Editing a minibinder against a BrnT family toxin

The target was a BrnT family toxin from Cyanobacteriota, possibly one domain of it, with this sequence: MRFDWDNHKSQLLQRNRGYSLEEVSMVLAGEYVEQIKRDDPEQFIAVGYLENTLLSVIYEIRYDDEGEYIWLITYWKSTRREREIYEQYLY

Its site combined an exposed strand, the N-terminal loop and a helical face where hydrophobic side chains lay among glutamates. A 68-residue minibinder met it with a short strand and two helices, starting from this sequence: KIKVKKMPEVRQLYEILVRMAKGGSPELAMKYYDIYGPRYIKNGASEDDIKLLKILKKIILEELKKQQ

In silico complex, binder last:
Amino acid sequence: MRFDWDNHKSQLLQRNRGYSLEEVSMVLAGEYVEQIKRDDPEQFIAVGYLENTLLSVIYEIRYDDEGEYIWLITYWKSTRREREIYEQYLY
Amino acid sequence: KIKVKKMPEVRQLYEILVRMAKGGSPELAMKYYDIYGPRYIKNGASEDDIKLLKILKKIILEELKKQQ
């Protein structure tokens, strides 16, 4: 699965929250719980670790002439509720 | 509908880190290779997965040389 993101947004997130979206893509290479976050446009939330921090990552599925790819939108440190969901399904 | 991914796929790690290395961040790709690569091997990576990890490391090292 290919990944992409808005570079300006990624730089702002890195400055303000500590990780770029490039780094955050590593959550999707690990263990995570995914849910549909909203339907219009369809967006997903993935909850999983980056290093030792549990993150909640928002993304869309987008398409180009090579097929589908993941467009990373934003992330935050997982809330208590999101952590509870992660632990219910993954430990 | 909740999806759960319990076992990380080496193909996914490969694709993320190749994108990272070739996209101008080979030092960052090496950082995450060193963190996550051993976890796949410890968890019983197949011979094909091990070959893919070796190819991935080679790609990252080549991109690091280009920065110099």
């Amino acid at each position: 699965m290919r990944f992409d993101w808005d570079n300006h947004k990624s730089q702002l997130l890195q400055r303000n929250r500590g990780y770029s979206l490039e780094e955050v893509s590593m959550v999707l290479a690990g263990e995570y719980v995914e849910q549909i976050k909203r339907d219009d446009p369809e967006q997903f939330i993935a909850v999983g670790y980056l290093e030792n921090t549990l993150l909640s990552v928002i993304y869309e599925i987008r398409y180009d002439d090579e097929g589908e790819y993941i467009w990373l939108i934003t992330y935050w440190k997982s809330t208590r509720r999101e952590r509870e969901i992660y632990e219910q399904y993954l430990y | 509908k909740i999806k759960v991914k319990k076992m990380p796929e080496v193909r996914q790690l490969y694709e993320i880190l190749v994108r990272m290395a070739k996209g101008g961040s080979p030092e960052l790709a090496m950082k995450y290779y060193d963190i996550y690569g051993p976890r796949y091997i410890k968890n019983g990576a197949s011979e094909d997965d091990i070959k893919l990890l070796k190819i991935l490391k080679k790609i990252i090292l080549e991109e690091l040389k280009k920065q110099q």

All structures and outcomes were computed rather than measured, with each edit's effect inferred from a predicted interface. Each candidate was made from the best design so far, called the template. Residues are the binder's unless assigned to the target.

The first candidate had arginine in place of Leu13, a first-helix residue resting on target Met26. Scored against the template, its predicted binding was worse. Arginine still reached that methionine, but Lys6, Gln12 and Tyr40 lost contacts. A long, charged side chain probably suited this hydrophobic spot poorly.

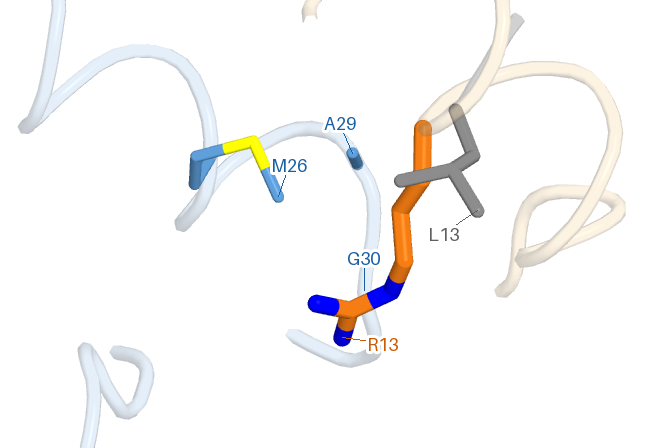
Arginine (orange) in place of Leu13 (gray), with target Met26, Ala29 and Gly30 in blue. The close-ups each come from a single predicted structure, whose polar contacts are dashed; the description keeps to bonds found in a majority of the models.

Next came isoleucine in place of Val4, methionine in place of Lys5 and tyrosine in place of Lys6. In the strand, Val4 touched target Tyr89 and Leu90 and Lys5 paired with the backbone of target Tyr32; Lys6, just beyond, touched target Leu90. The predicted effect on binding was strongly destabilizing. No reliable pose emerged, leaving the cause unclear.

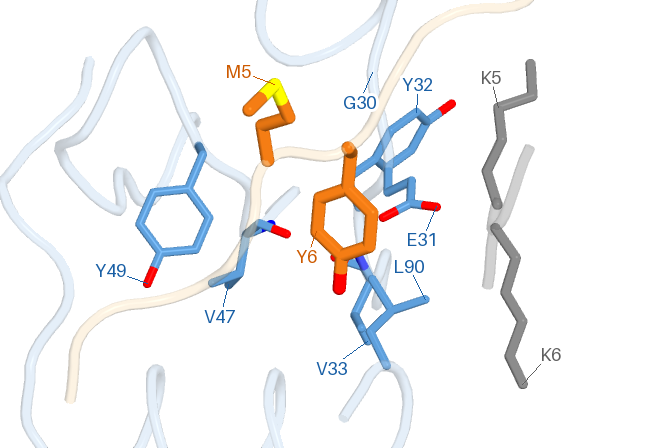
Tyrosine at 6 and methionine at 5, overlaid on the earlier pose near target Glu31, Tyr32 and Leu90.

In the second helix, lysine went in place of Leu28, which touched target Glu23, and leucine in place of Tyr36, which touched target Met26 and hydrogen-bonded to the backbone of target Glu51. In the prediction, this candidate seemed to bind far less strongly. Lys28 gained a salt bridge to target Glu23, but Leu36 only grazed the target. Losing tyrosine's reach and hydroxyl was a plausible cause, though neither edit was tested alone.

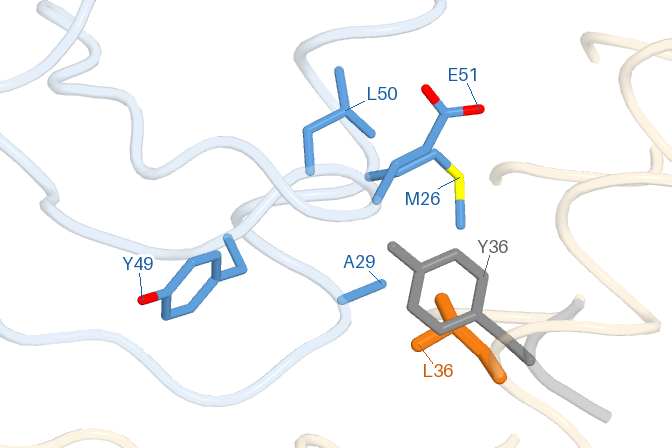
Leucine in place of Tyr36, with target Met26, Ala29 and Glu51.

A first-helix candidate had lysine in place of Glu15, valine in place of Leu17 and asparagine in place of Arg19. Glu15 had hydrogen-bonded to the backbone of target Met1, and Leu17 touched target Met26. Arg19 held the target's Phe3 backbone, Asp4 and Trp5 by a hydrogen bond, a salt bridge and packing, respectively. The modelled interaction lost much of its strength. The binder's placement became uncertain, so no single edit could be blamed.

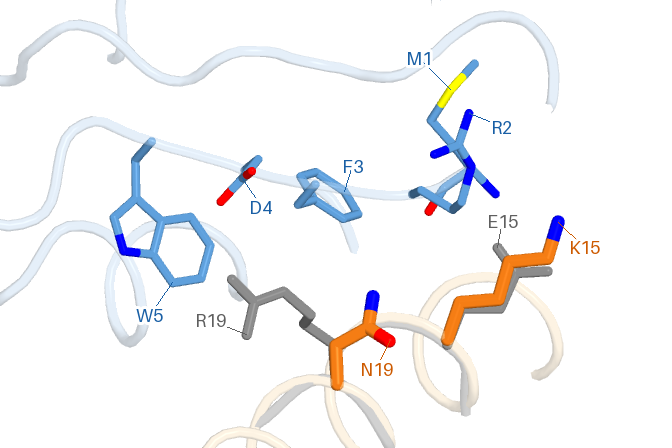
Asparagine at 19 and lysine at 15, overlaid on the earlier pose beside target Met1 through Trp5.

Another candidate had methionine in place of Lys3, valine in place of Lys5 and proline in place of Arg19. Lys3 had made backbone and salt-bridge contacts with target Glu34, Lys5 paired with target Tyr32, and Arg19 held the target's N-terminal loop. Predicted binding was on par with the template, which was retained. The strand slipped by one residue: Val4 and Lys6 took over the backbone pairing, while Met3 and Val5 faced target Tyr89. This hydrophobic packing may have offset Pro19's lack of contact.

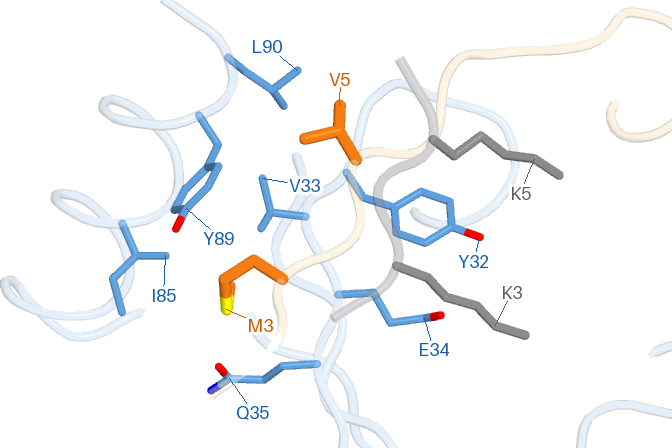
Methionine at 3 and valine at 5 near target Val33, Tyr89 and Leu90, with the old binder overlaid on the new pose.

Isoleucine was then tried in place of Gln12, which lay against target Phe3 and Ala29 from the first helix. Its computed binding was judged equivalent, and the edit was set aside. Isoleucine touched the same pair, suggesting that either side chain could supply the packing.

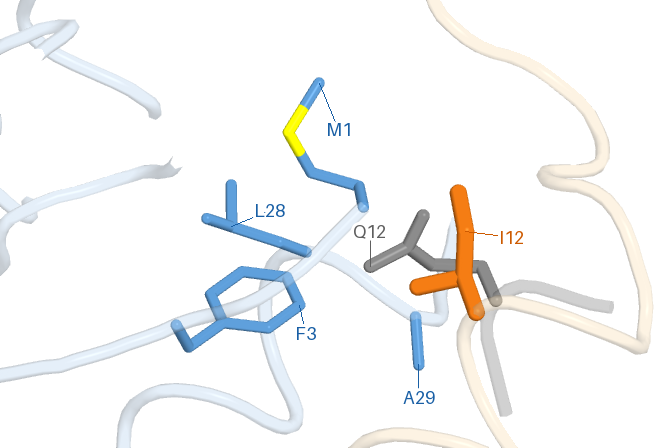
Isoleucine in place of Gln12, with target Phe3 and Ala29.

Arginine went in place of Met7, a loop residue that brushed target Glu31. The predicted effect on binding was stabilizing, and this became the template. Arg7 made no lasting contact, so contacts did not explain the gain, though general attraction to the acidic target may have helped.

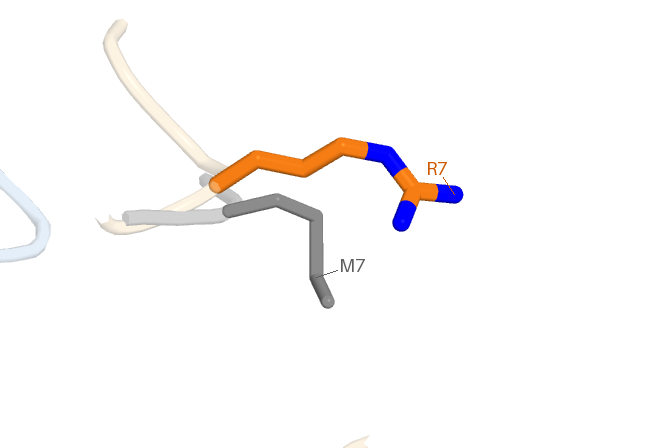
Arginine in place of Met7, with no target residue near enough to draw.

The next candidate had leucine in place of Ile2, tyrosine in place of Lys6 and tyrosine in place of Lys31. Ile2 had rested on target Gln35 and Tyr89, Lys6 skimmed target Glu31 and Leu90, and Lys31 in the second helix formed a salt bridge with target Glu51. It appeared to bind far less strongly in the model. No dependable pose remained to explain why, although both candidates carrying Tyr6 had now fared badly.

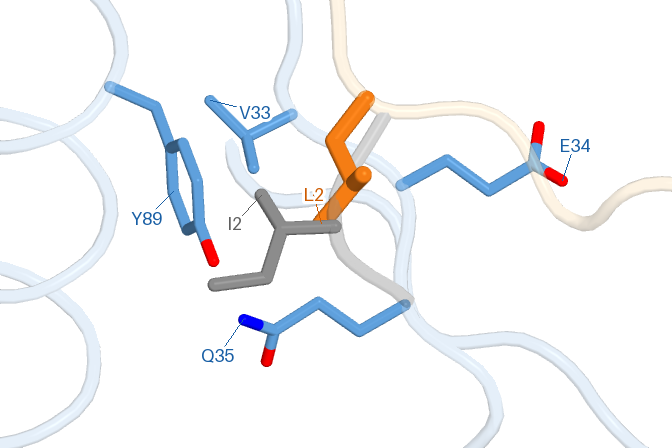
Leucine in place of Ile2, with target Gln35 and Tyr89.

Histidine went in place of Met20, which touched target Glu22 from the first helix, and phenylalanine in place of Tyr32. That second-helix tyrosine hydrogen-bonded to target Glu23 and lay against target Met26, Leu50 and Glu51. The predicted interaction weakened greatly. His20 gained hydrogen bonds to target Glu22 and Ser25, but Phe32 lost the bond to target Glu23 and contact with target Glu51, and Gln12 lost contacts too. The missing hydroxyl was a likely contributor, though histidine could not be cleared.

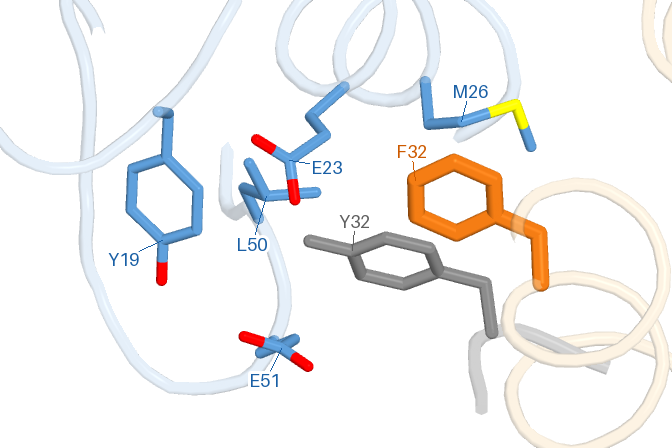
Phenylalanine in place of binder Tyr32, with target Glu23, Met26, Leu50 and Glu51.

Lysine alone was tried in place of the same Tyr32, between target Glu23 and Glu51. Predicted binding was far weaker than the template's. No credible pose was found. Despite the acidic neighbors, positive charge apparently could not replace the ring's packing and the hydroxyl's hydrogen bond.

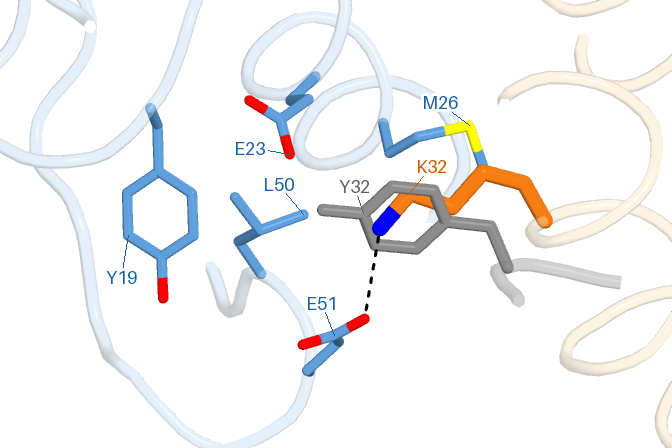
Lysine in place of binder Tyr32, with target Glu23, Met26 and Glu51.

Lysine in place of Tyr32 was then combined with glutamate in place of Gln12 and asparagine in place of Arg19. Tyr32 had hydrogen-bonded to target Glu23, and the other two to the backbone of target Met1 and Phe3, respectively. Against the template, computed binding was judged far worse. The pose was again unresolved; Lys32 alone could have accounted for that, obscuring the other edits' effects.

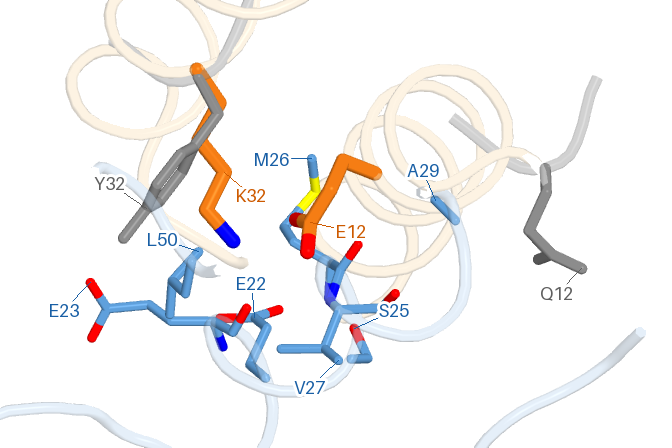
Lysine at 32 and glutamate at 12, overlaid on the earlier pose near target Glu23, Met26 and Ala29.

Lysine went in place of Ser25, which sat in the loop between the first two helices and by then only grazed target Glu22. The edit was predicted to stabilize binding and joined Arg7 in the template. Lys25 formed a salt bridge with that glutamate, its length and charge probably outweighing a lost contact between binder Tyr32 and target Met26.

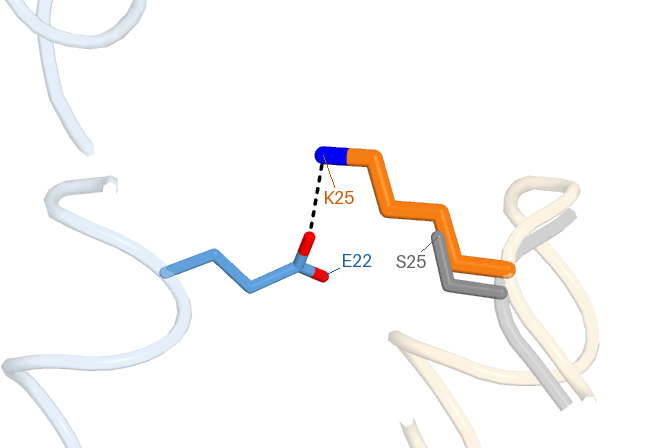
Lysine in place of Ser25, with target Glu22.

Next came arginine in place of Lys3, glycine in place of Lys5 and isoleucine in place of Lys6. In this template, Lys3 paired with target Glu34, Lys5 touched target Leu90, and Lys6 hydrogen-bonded to target Tyr32. The candidate seemed, as modelled, to bind less strongly. Arg3 added a salt bridge to target Glu34 and Gly5 paired with target Tyr32, but Ile6 scarcely reached the target. Glycine's flexibility or the lost Lys6 contacts may have cost more than was gained.

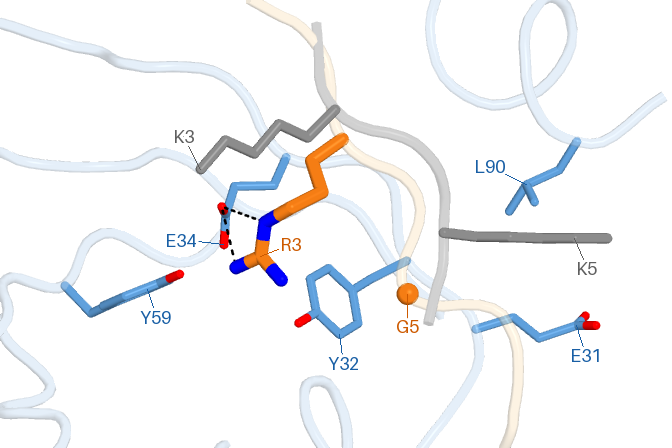
Arginine at 3 and glycine at 5, with target Tyr32, Glu34 and Leu90.

Another candidate had isoleucine in place of Gln12, aspartate in place of Arg19 and glutamate in place of Lys54. The first two had held the target's N-terminal loop, while Lys54 in the third helix had no steady partner. The predicted interaction kept about the same strength, and the template stood. Ile12 touched target Met1, Phe3 and Ala29, Asp19 let go of the loop, and the strand gained contacts. Arg19 again looked replaceable, at least alongside other edits.

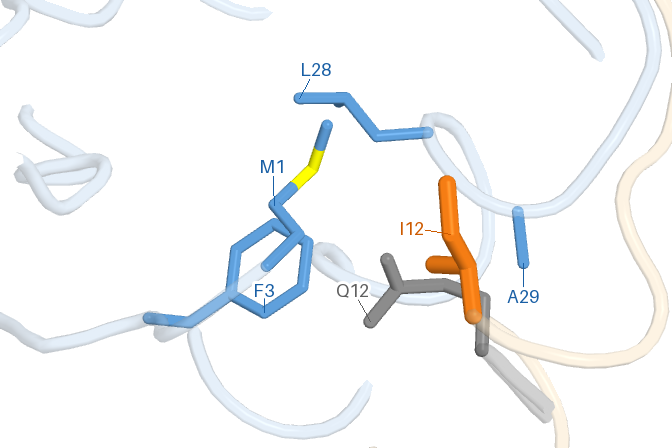
Isoleucine in place of Gln12, with target Met1, Phe3 and Ala29.

Proline went in place of Lys6, which contacted target Tyr32, and alanine in place of Pro38, a second-helix residue with no regular target contact. Predicted binding was stronger, and both edits entered the template. Pro6 made only glancing contacts and Ala38 no steady ones, but Val4 settled on target Leu90 and Lys5 hydrogen-bonded to the backbone of target Ala29 and Gly30. Proline may have stiffened the loop, or alanine steadied the helix; the two were not separated.

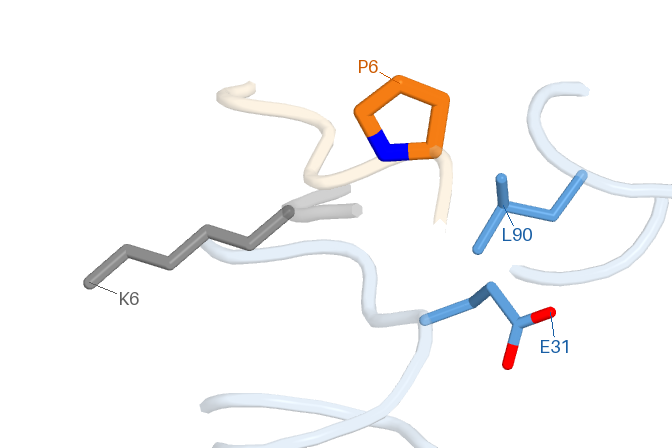
Proline in place of Lys6 near target Glu31 and Leu90, with the old binder overlaid on the new pose.

Isoleucine in place of Gln12 was next combined with aspartate in place of Glu15 and histidine in place of Arg39. Gln12 had touched target Met1, Phe3 and Ala29, Glu15 brushed target Met1, and Arg39 in the second helix had no lasting contact. Computed binding was judged better, and all three were carried forward. Ile12 kept the packing but lost a hydrogen bond to the backbone of target Met1, while Asp15 made one. His39 lay against target Glu31 and hydrogen-bonded to it. Since Ile12 alone had earlier been neutral, Asp15 or His39 seemed the likelier contributors.

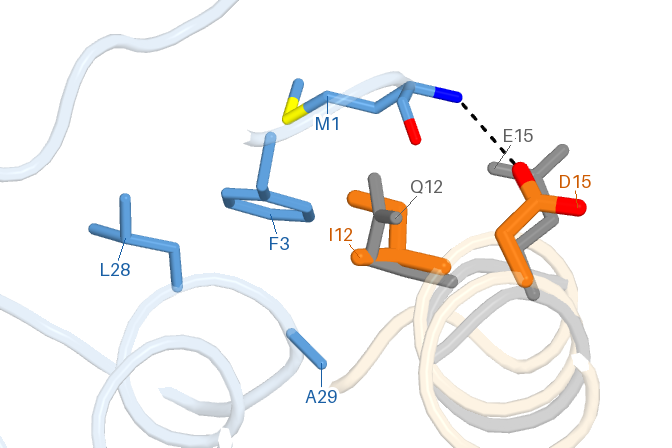
Isoleucine at 12 and aspartate at 15, with target Met1, Phe3 and Ala29.

Asparagine went in place of Glu9, a loop residue whose backbone bonded to that of target Ala29, and isoleucine in place of Leu64, off the interface in the third helix. The predicted effect was neutral, and neither was kept. Asn9 preserved the bond, presumably because it needed only backbone atoms.

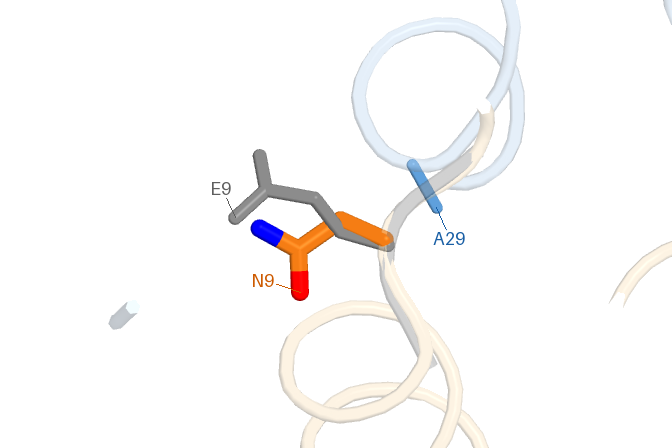
Asparagine in place of Glu9, with target Ala29.

The best design overall carried Pro6, Arg7, Ile12, Asp15, Lys25, Ala38 and His39. It had a confidently modelled interface and far better predicted binding than the start. Its sequence was: KIKVKPRPEVRILYDILVRMAKGGKPELAMKYYDIYGAHYIKNGASEDDIKLLKILKKIILEELKKQQ

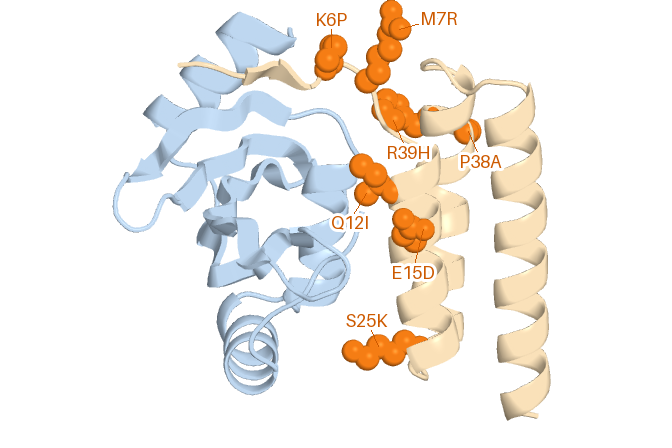
The final complex, with the target pale blue, the binder pale orange and side chains changed from the start as orange spheres.

The predictions favored a binder that covered the target's Phe3, Met26 and Ala29 with hydrophobic side chains at 12, 13 and 16, although glutamine also served at 12. Tyrosines at 32 and 36 appeared central, combining packing with hydrogen bonds to target Glu23 and the backbone of target Glu51. The acidic rim was met by Lys25 at target Glu22, Lys31 at target Glu51 and His39 at target Glu31, while Asp15 and the more replaceable Arg19 held the target's N-terminal loop.

They also favored a strand paired with target Tyr32 and Glu34, turning hydrophobic residues at 2 and 4 toward target Tyr89 and Leu90. They argued against positive charge at 13 or 32 and, less certainly because other edits came along, against phenylalanine at 32, leucine at 36, glycine at 5 and tyrosine at 6.